A nanobody against a Lar family restriction alleviation protein

The starting design is a nanobody (VHH) of 126 residues for which the model finds no settled position on its target, a restriction alleviation protein of the Lar family from Zoogloeaceae.

Target sequence: MIPDALPCPFCGGAATVEDEPWVFGVRIARGLCLDCGAHGKEVQFRPGPDDGARDEAHYAAACAWNTRA

Starting design: QVQLQESGGGLVQAGGSLRLSCAASERLDSFKIMGWFRQGPGKEREFAAAIAIKIDRTYYADSVKGRFTISRDNDKNTVYLQMNSLKPDDTAVYYCAALVRSSGGYYYEAGYYDYWGQGTQVTVSS

Structure prediction before any mutation:
Amino acid sequence: MIPDALPCPFCGGAATVEDEPWVFGVRIARGLCLDCGAHGKEVQFRPGPDDGARDEAHYAAACAWNTRA
Amino acid sequence: QVQLQESGGGLVQAGGSLRLSCAASERLDSFKIMGWFRQGPGKEREFAAAIAIKIDRTYYADSVKGRFTISRDNDKNTVYLQMNSLKPDDTAVYYCAALVRSSGGYYYEAGYYDYWGQGTQVTVSS
Repeated sequence: MIPDALPCPFCGGAATVEDEPWVFGVRIARGLCLDCGAHGKEVQFRPGPDDGARDEAHYAAACAWNTRA
Repeated sequence: QVQLQESGGGLVQAGGSLRLSCAASERLDSFKIMGWFRQGPGKEREFAAAIAIKIDRTYYADSVKGRFTISRDNDKNTVYLQMNSLKPDDTAVYYCAALVRSSGGYYYEAGYYDYWGQGTQVTVSS
């Protein structure tokens, strides 16, 4: 079960998890505030033929985002 | 209440282009993110594109990246989806969606969004 990202700890704004390309087929996932642009710890992953690696990275990024203070 | 109205759908031949519009009843800067979802025949509703209004970030499904462009016109309270190089697989009802609440979630999941339009049909013939 993948947790929802909590509201931004800095401004209380809406939050999501995104991923984007980095280098050599590696992508990074992170939490992100849609209001102020703050972002959480980046989690690197390499996409496979299914969504498993992406789902694991989004889970880790959401957890890292949610533990920020 | 926020209301969203899609327009611009229609019939187009493969390789053609269409621009969809989503007019909002509120200023765009009152939204966190606006997106486009689509539901093809016999398929589940799927994410196509989104724009995070305040931070001006755009997101695309892999199936449309490079062909679709999401944009906005703040003066008209309208978000657009420019669809180029259309394929028969792009045939779907396209829905506009918006998030107003300060909640967490995933921009590619329909349950993240608060408000929905009624949809506009896009049909791409081969």

Every structure here is a prediction, and every effect on binding is computed from the modelled interface rather than measured. Residues are numbered sequentially along each chain, not by an antibody convention. Each trial makes one change to the incumbent, the best design so far.

Trial 1. Tyrosine 112, in the binder's CDR3 loop, is changed to arginine. With the starting pose uncertain, the tyrosine has no assignable partners. The prediction is essentially unmoved, and the starting design remains the incumbent. The variant is not placed reliably either, so the tie says little about the chemistry of this position.

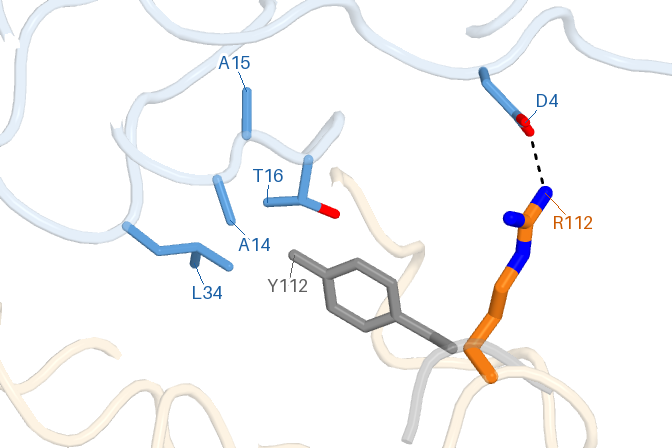
Tyrosine 112 (gray, the old side chain) to arginine (orange, the new), with target residues Asp4, Ala14, Ala15, Thr16 and Leu34 in blue. These views use one predicted model apiece and draw its polar contacts as dashes; a bond that most other predictions lack is treated as absent in the text.

Trial 2. Leucine 99 in CDR3, likewise without defined contacts, is changed to proline. The variant comes out behind in the prediction and is dropped. Its position is still unresolved, so contacts offer no explanation, though proline restricts the backbone and may distort the base of the loop.

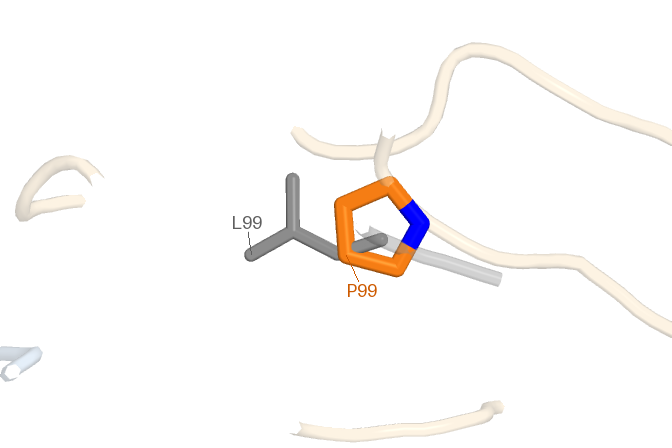
Leucine 99 to proline, with the old binder laid onto the new pose and no target residue near enough to draw.

Trial 3. Serine 103, another CDR3 residue with no established partner, is changed to arginine. The change is computed to be favorable and is carried forward. The binder now has a definite pose, in which the backbone of Arg103 hydrogen-bonds to the backbone of target Ala15. That bond does not itself explain the preference for arginine, whose side chain may influence the loop's shape or complement the acidic target.

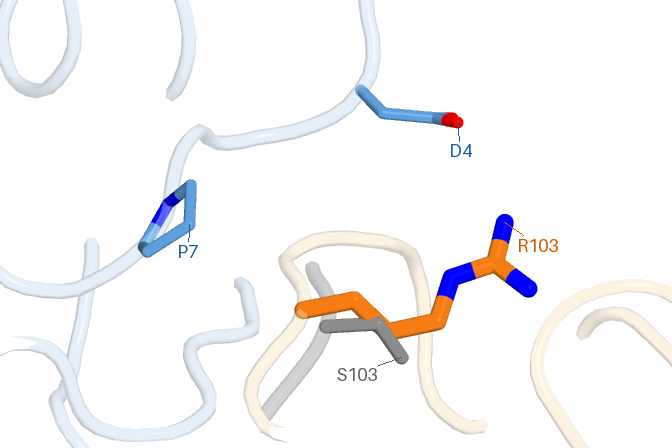
Serine 103 to arginine, with target Asp4 and Pro7.

Trial 4. Isoleucine 55 in CDR2, which rests against target Leu32 and Leu34, is changed to leucine. The two designs come out about level in the prediction, and the incumbent stays. Leu55 keeps both partners and adds target Gly37, while binder Arg57 gains packing against target Glu18 and Leu32. This hydrophobic patch appears to accept either isomer, and the added contacts bring no evident advantage.

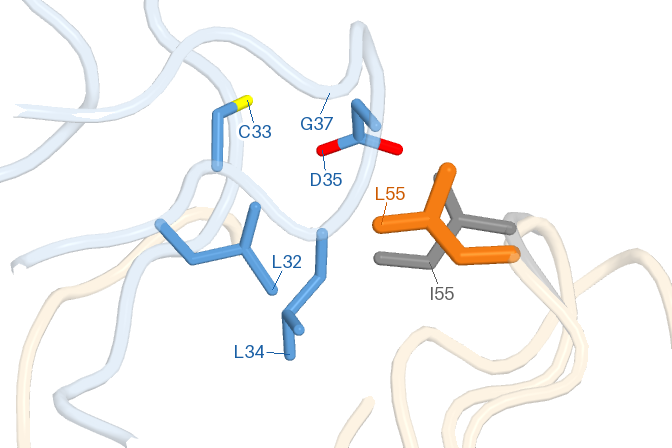
Isoleucine 55 to leucine, with target Leu32, Cys33, Leu34, Asp35 and Gly37.

Trial 5. Tyrosine 59 in CDR2 is changed to histidine. The tyrosine lies against target Glu18 and forms a hydrogen bond with it. The change is expected to hurt and is not kept. The variant has no dependable pose, plausibly because the shorter histidine cannot reach the carboxylate as the tyrosine hydroxyl does.

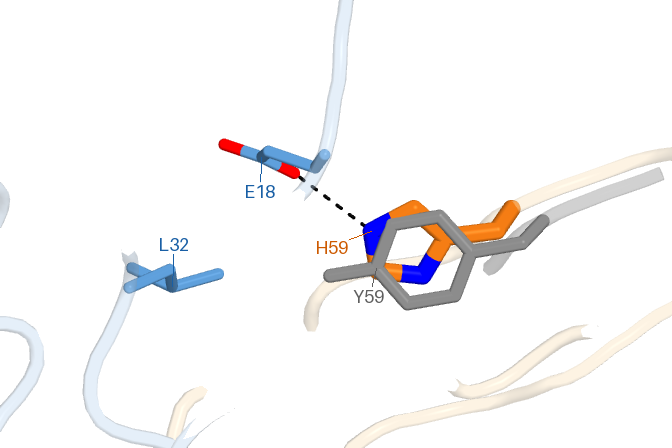
Tyrosine 59 to histidine, with target Glu18 and Leu32.

Trial 6. Leucine 99, which in the incumbent only grazes target Ala14, is changed to lysine. This is predicted to destabilize the complex severely, and leucine stays. The model can no longer place the binder with confidence. So slight a contact hardly accounts for the loss; the leucine may instead support the fold of CDR3 in a way that neither lysine nor proline can.

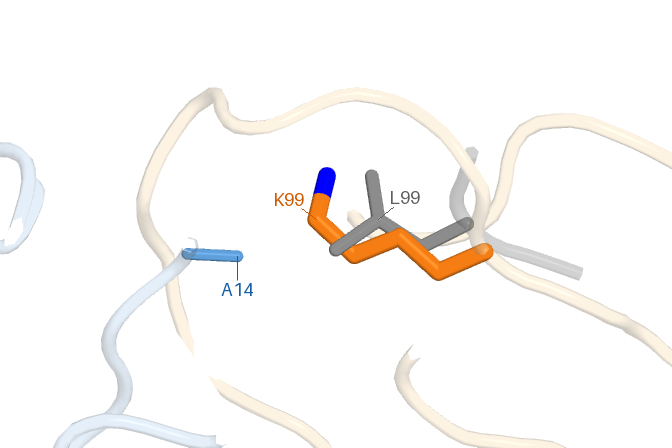
Leucine 99 to lysine, with target Ala14.

Trial 7. Tyrosine 112 is changed to threonine. In the incumbent, the tyrosine hydrogen-bonds to the backbone of target Ala15 and leans on Thr16. By the model, the variant is less likely to bind, and it is set aside. No clear binding mode remains, suggesting that a small side chain cannot fill the space the ring occupies.

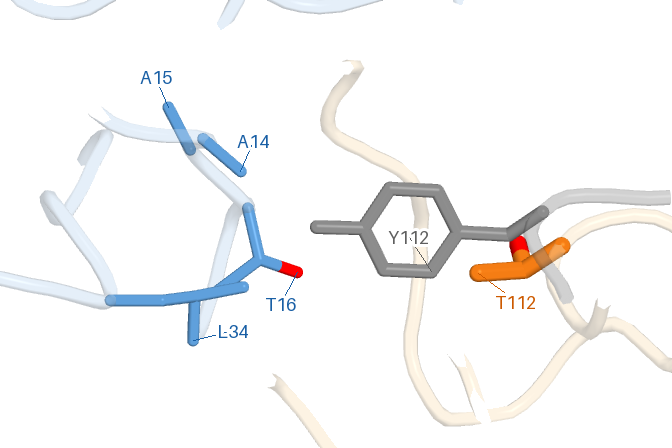
Tyrosine 112 to threonine, with target Ala14, Ala15, Thr16 and Leu34.

Trial 8. Tyrosine 106 in CDR3 is changed to valine. The tyrosine sits against target Ile2, Pro3 and Val17 and hydrogen-bonds to the backbone of Pro3. The change is computed to be unfavorable and is discarded. Val106 merely brushes target Thr16, and new packing between binder Tyr112 and target Leu34 does not compensate. Valine is probably too short to reach the target's N-terminal segment.

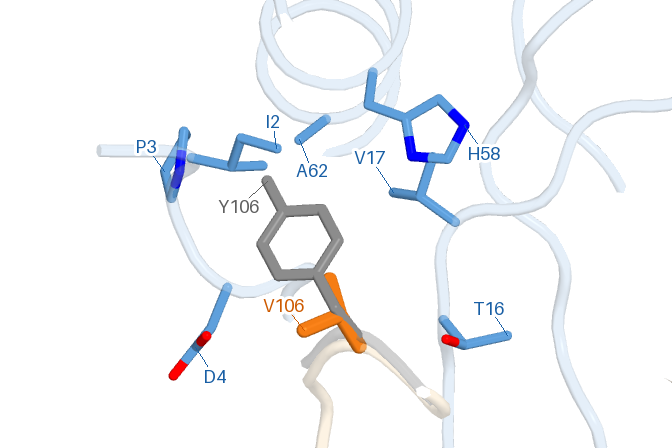
Tyrosine 106 to valine, with target residues including Ile2, Pro3, Thr16 and Val17.

Trial 9. Arginine 103, joined backbone to backbone with target Ala15, is changed to tyrosine. The prediction puts the variant behind, so arginine is retained. The pose becomes uncertain, as it is with serine here. All three residues offer the same backbone groups, which suggests that arginine contributes indirectly, perhaps through its charge.

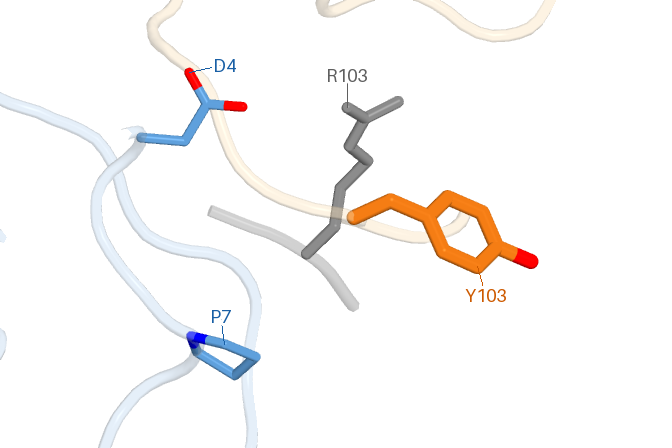
Arginine 103 to tyrosine, with the variant laid onto the earlier design's pose and target Asp4 and Pro7 drawn.

Trial 10. Tyrosine 112 is again changed to arginine, this time in a design where it contacts target Ala15 and Thr16. The change is computed to be strongly unfavorable, and the incumbent stands. The binder loses its defined position, probably because a flexible, charged chain replaces the ring poorly. The same change may be neutral in trial 1 simply because that design has no settled interface to lose.

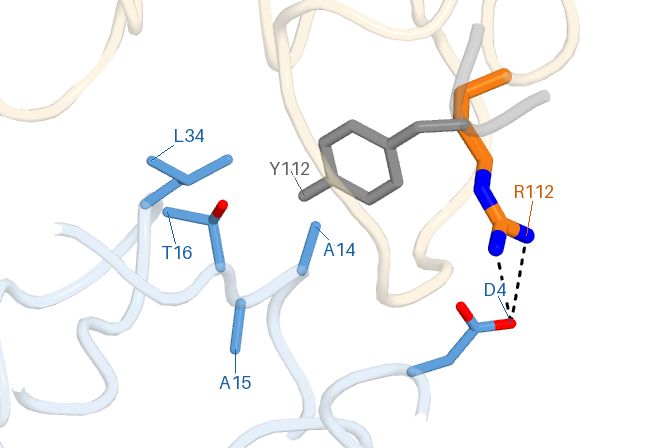
Tyrosine 112 to arginine, with target Asp4, Ala14, Ala15, Thr16 and Leu34.

Trial 11. Tyrosine 112, with its hydrogen bond to target Ala15 and its packing against Thr16, is changed to leucine. This variant comes out behind in the prediction and is not adopted. Its placement is unreliable, and the inference is that hydrophobic character alone is not enough here.

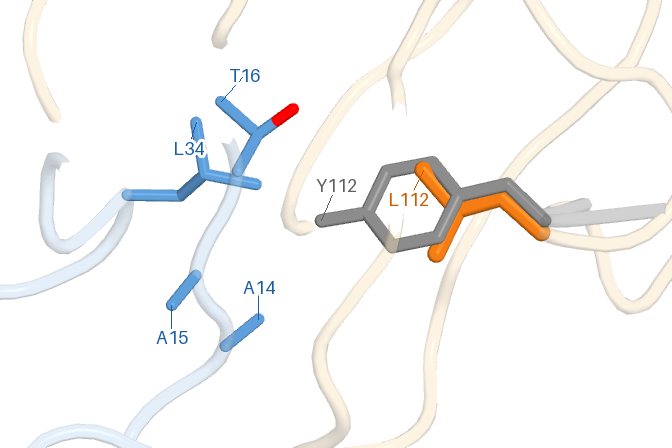
Tyrosine 112 to leucine, with target Ala14, Ala15, Thr16 and Leu34.

Trial 12. Tyrosine 106, which touches target Ile2, Pro3 and Val17 and bonds to the Pro3 backbone, is changed to phenylalanine. The computed effect is about neutral, leaving the incumbent in place. Phe106 lies against target Ile2, Val17 and His58, without the hydrogen bond. That bond therefore seems dispensable, provided the side chain still reaches this part of the target.

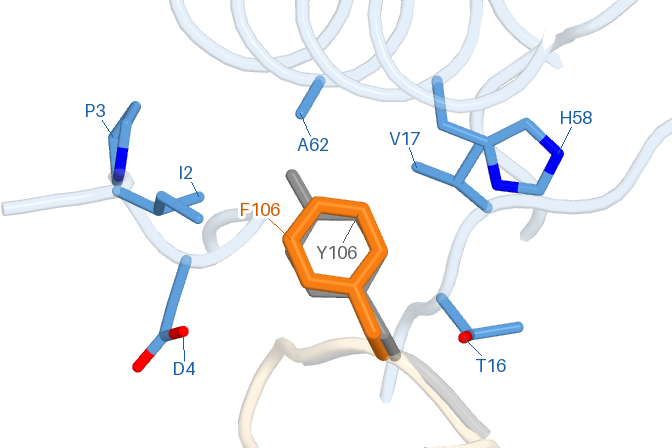
Tyrosine 106 to phenylalanine, with target residues including Ile2, Pro3, Val17 and His58.

Trial 13. Isoleucine 33 in CDR1, in contact with target Leu34, is changed to tyrosine. The model makes the variant far less likely to bind, and it is rejected. No trustworthy pose emerges. The isoleucine probably occupies a close-fitting space that cannot take a large ring with a polar tip.

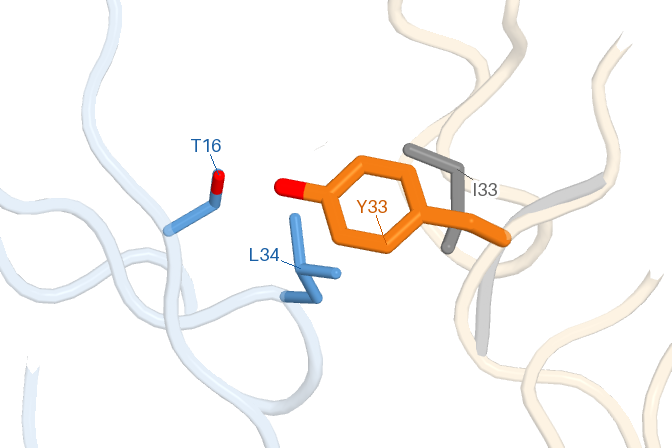
Isoleucine 33 to tyrosine, with the variant laid onto the earlier design's pose and target Thr16 and Leu34 drawn.

Trial 14. Isoleucine 55, which covers target Leu32 and Leu34, is changed to glutamate. The change is expected to hurt badly, and isoleucine remains. The modelled complex loses its definite arrangement. Since leucine is tolerated, the likely cause is the cost of burying a carboxylate against nonpolar side chains, perhaps worsened by repulsion from target Asp35.

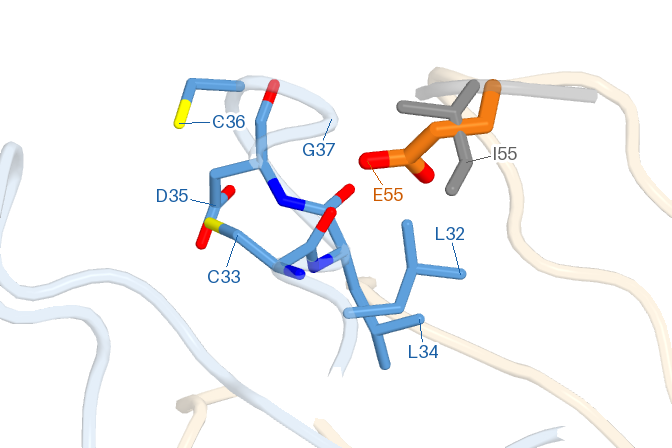
Isoleucine 55 to glutamate, with the variant laid onto the earlier design's pose and target Leu32 through Gly37 drawn.

Trial 15. Tyrosine 112, the partner of target Ala15 and Thr16, is changed to isoleucine. The variant falls far behind in the prediction and is dropped. It cannot be placed with any assurance. Branched aliphatic side chains seem to be poor substitutes for a flat ring, although the contacts do not show why isoleucine fares worse than leucine or threonine.

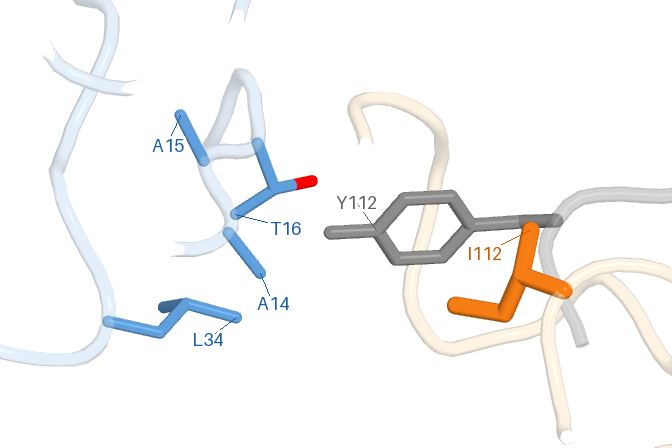
Tyrosine 112 to isoleucine, with target Ala14, Ala15, Thr16 and Leu34.

Trial 16. Serine 102 in CDR3, which lies against target Gly13, is changed to alanine. Predicted binding is much the same, and the incumbent keeps its serine. Ala102 makes the same contact, so this close approach to a target loop apparently does not depend on the hydroxyl.

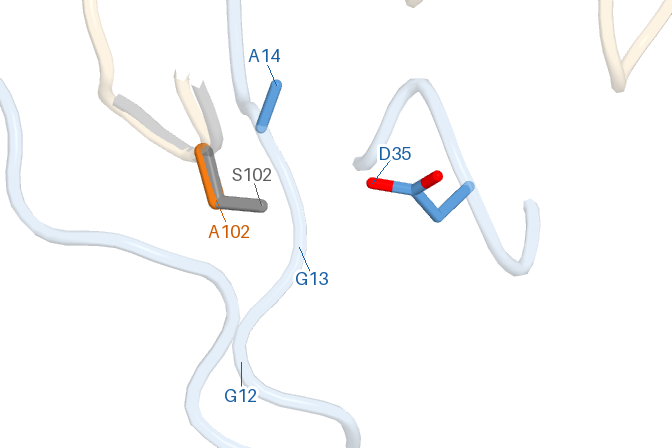
Serine 102 to alanine, with target Gly12, Gly13, Ala14 and Asp35.

Trial 17. Tyrosine 106, packed against target Ile2, Pro3 and Val17 and bonded to the Pro3 backbone, is changed to lysine. The change is predicted to stabilize the complex greatly, and the variant becomes the incumbent. Lys106 lies along target Ile2, hydrogen-bonds to its backbone and forms a salt bridge with Asp4. Binder Tyr108 meanwhile loses its hydrogen bond and packing with target His58. Lysine probably succeeds because it has the reach that valine lacks and a complementary charge that neither aromatic residue offers.

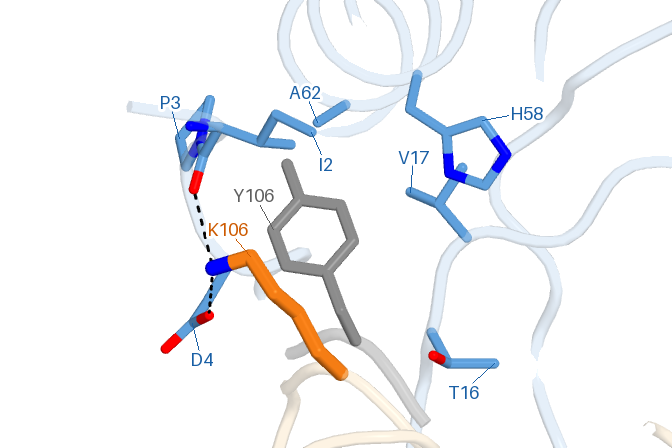
Tyrosine 106 to lysine, with target residues including Ile2, Pro3, Asp4, Val17 and His58.

Trial 18. Tyrosine 108 in CDR3, now in only glancing contact with target Ile2, is changed to phenylalanine. The result is computed to be highly unfavorable, and tyrosine is kept. Phe108 has no consistent partner on the target. The contacts do not explain so large an effect, though the hydroxyl might help organize the binder's own loop.

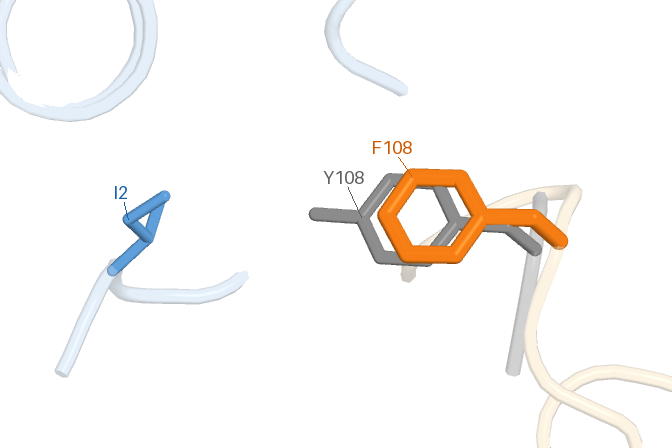
Tyrosine 108 to phenylalanine, with target Ile2.

Trial 19. Tyrosine 112, which in this incumbent hydrogen-bonds to the backbone of target Ala15, is changed to phenylalanine. The variant comes out ahead in the prediction and takes over as incumbent. Phe112 gives up the hydrogen bond and settles against target Leu34. Binder Lys32 also gains packing with Leu34, and binder Gly105 gains a backbone-to-backbone hydrogen bond with target Ala5. Taken with the other substitutions here, this suggests that the aromatic ring is what matters, and that removing the hydroxyl lets it join the hydrophobic cluster.

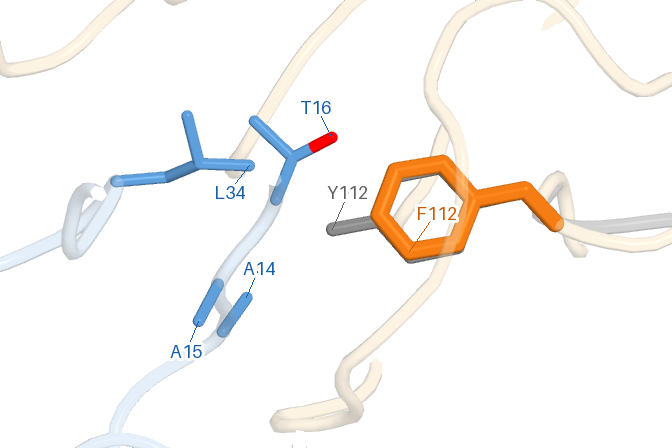
Tyrosine 112 to phenylalanine, with target Ala14, Ala15, Thr16 and Leu34.

The best design overall carries three changes: serine 103 to arginine, tyrosine 106 to lysine and tyrosine 112 to phenylalanine. It comes out far ahead of the starting design in the prediction, and its interface is modelled with confidence.

Final design: QVQLQESGGGLVQAGGSLRLSCAASERLDSFKIMGWFRQGPGKEREFAAAIAIKIDRTYYADSVKGRFTISRDNDKNTVYLQMNSLKPDDTAVYYCAALVRSRGGKYYEAGFYDYWGQGTQVTVSS

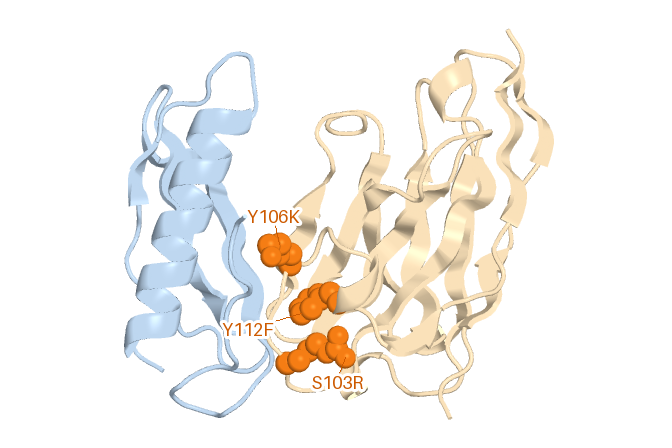
The whole final complex, with the target in pale blue, the binder in pale orange and the side chains that differ from the start as orange spheres.

The predictions favor a binder that covers target Leu32 and Leu34 with well-fitted nonpolar side chains: isoleucine at 33, isoleucine or leucine at 55, and an aromatic ring at 112, preferably phenylalanine. Beside this patch, CDR3 recognizes the target largely through its backbone, with Arg103, Gly105 and Tyr107 between them bonding to target Ala5, Ala15 and Thr16. Arginine is the preferred residue of those tried at 103, and either serine or alanine serves at 102.

Around this core, the model favors partners for the target's acidic residues. The clearest case is lysine at 106, which reaches target Ile2 and Asp4, while tyrosine at 59 suits target Glu18. Binder Lys32 and Lys54 form salt bridges with target Asp35, binder Arg57 with target Glu18 and Glu20, and framework Asp62 with target Arg54, although no trial tests these pairs. Also untested are the like charges that remain close: binder Arg57, Asp62, Lys65 and Glu109 lie near target Arg30, Asp51, Arg27 and Asp4, respectively.

The predictions argue against a negative charge at 55, a bulky ring at 33, histidine at 59, a short side chain at 106 and nonaromatic residues at 112. They also favor keeping binder Leu99 and Tyr108, which make little contact with the target yet are computed to be costly to replace.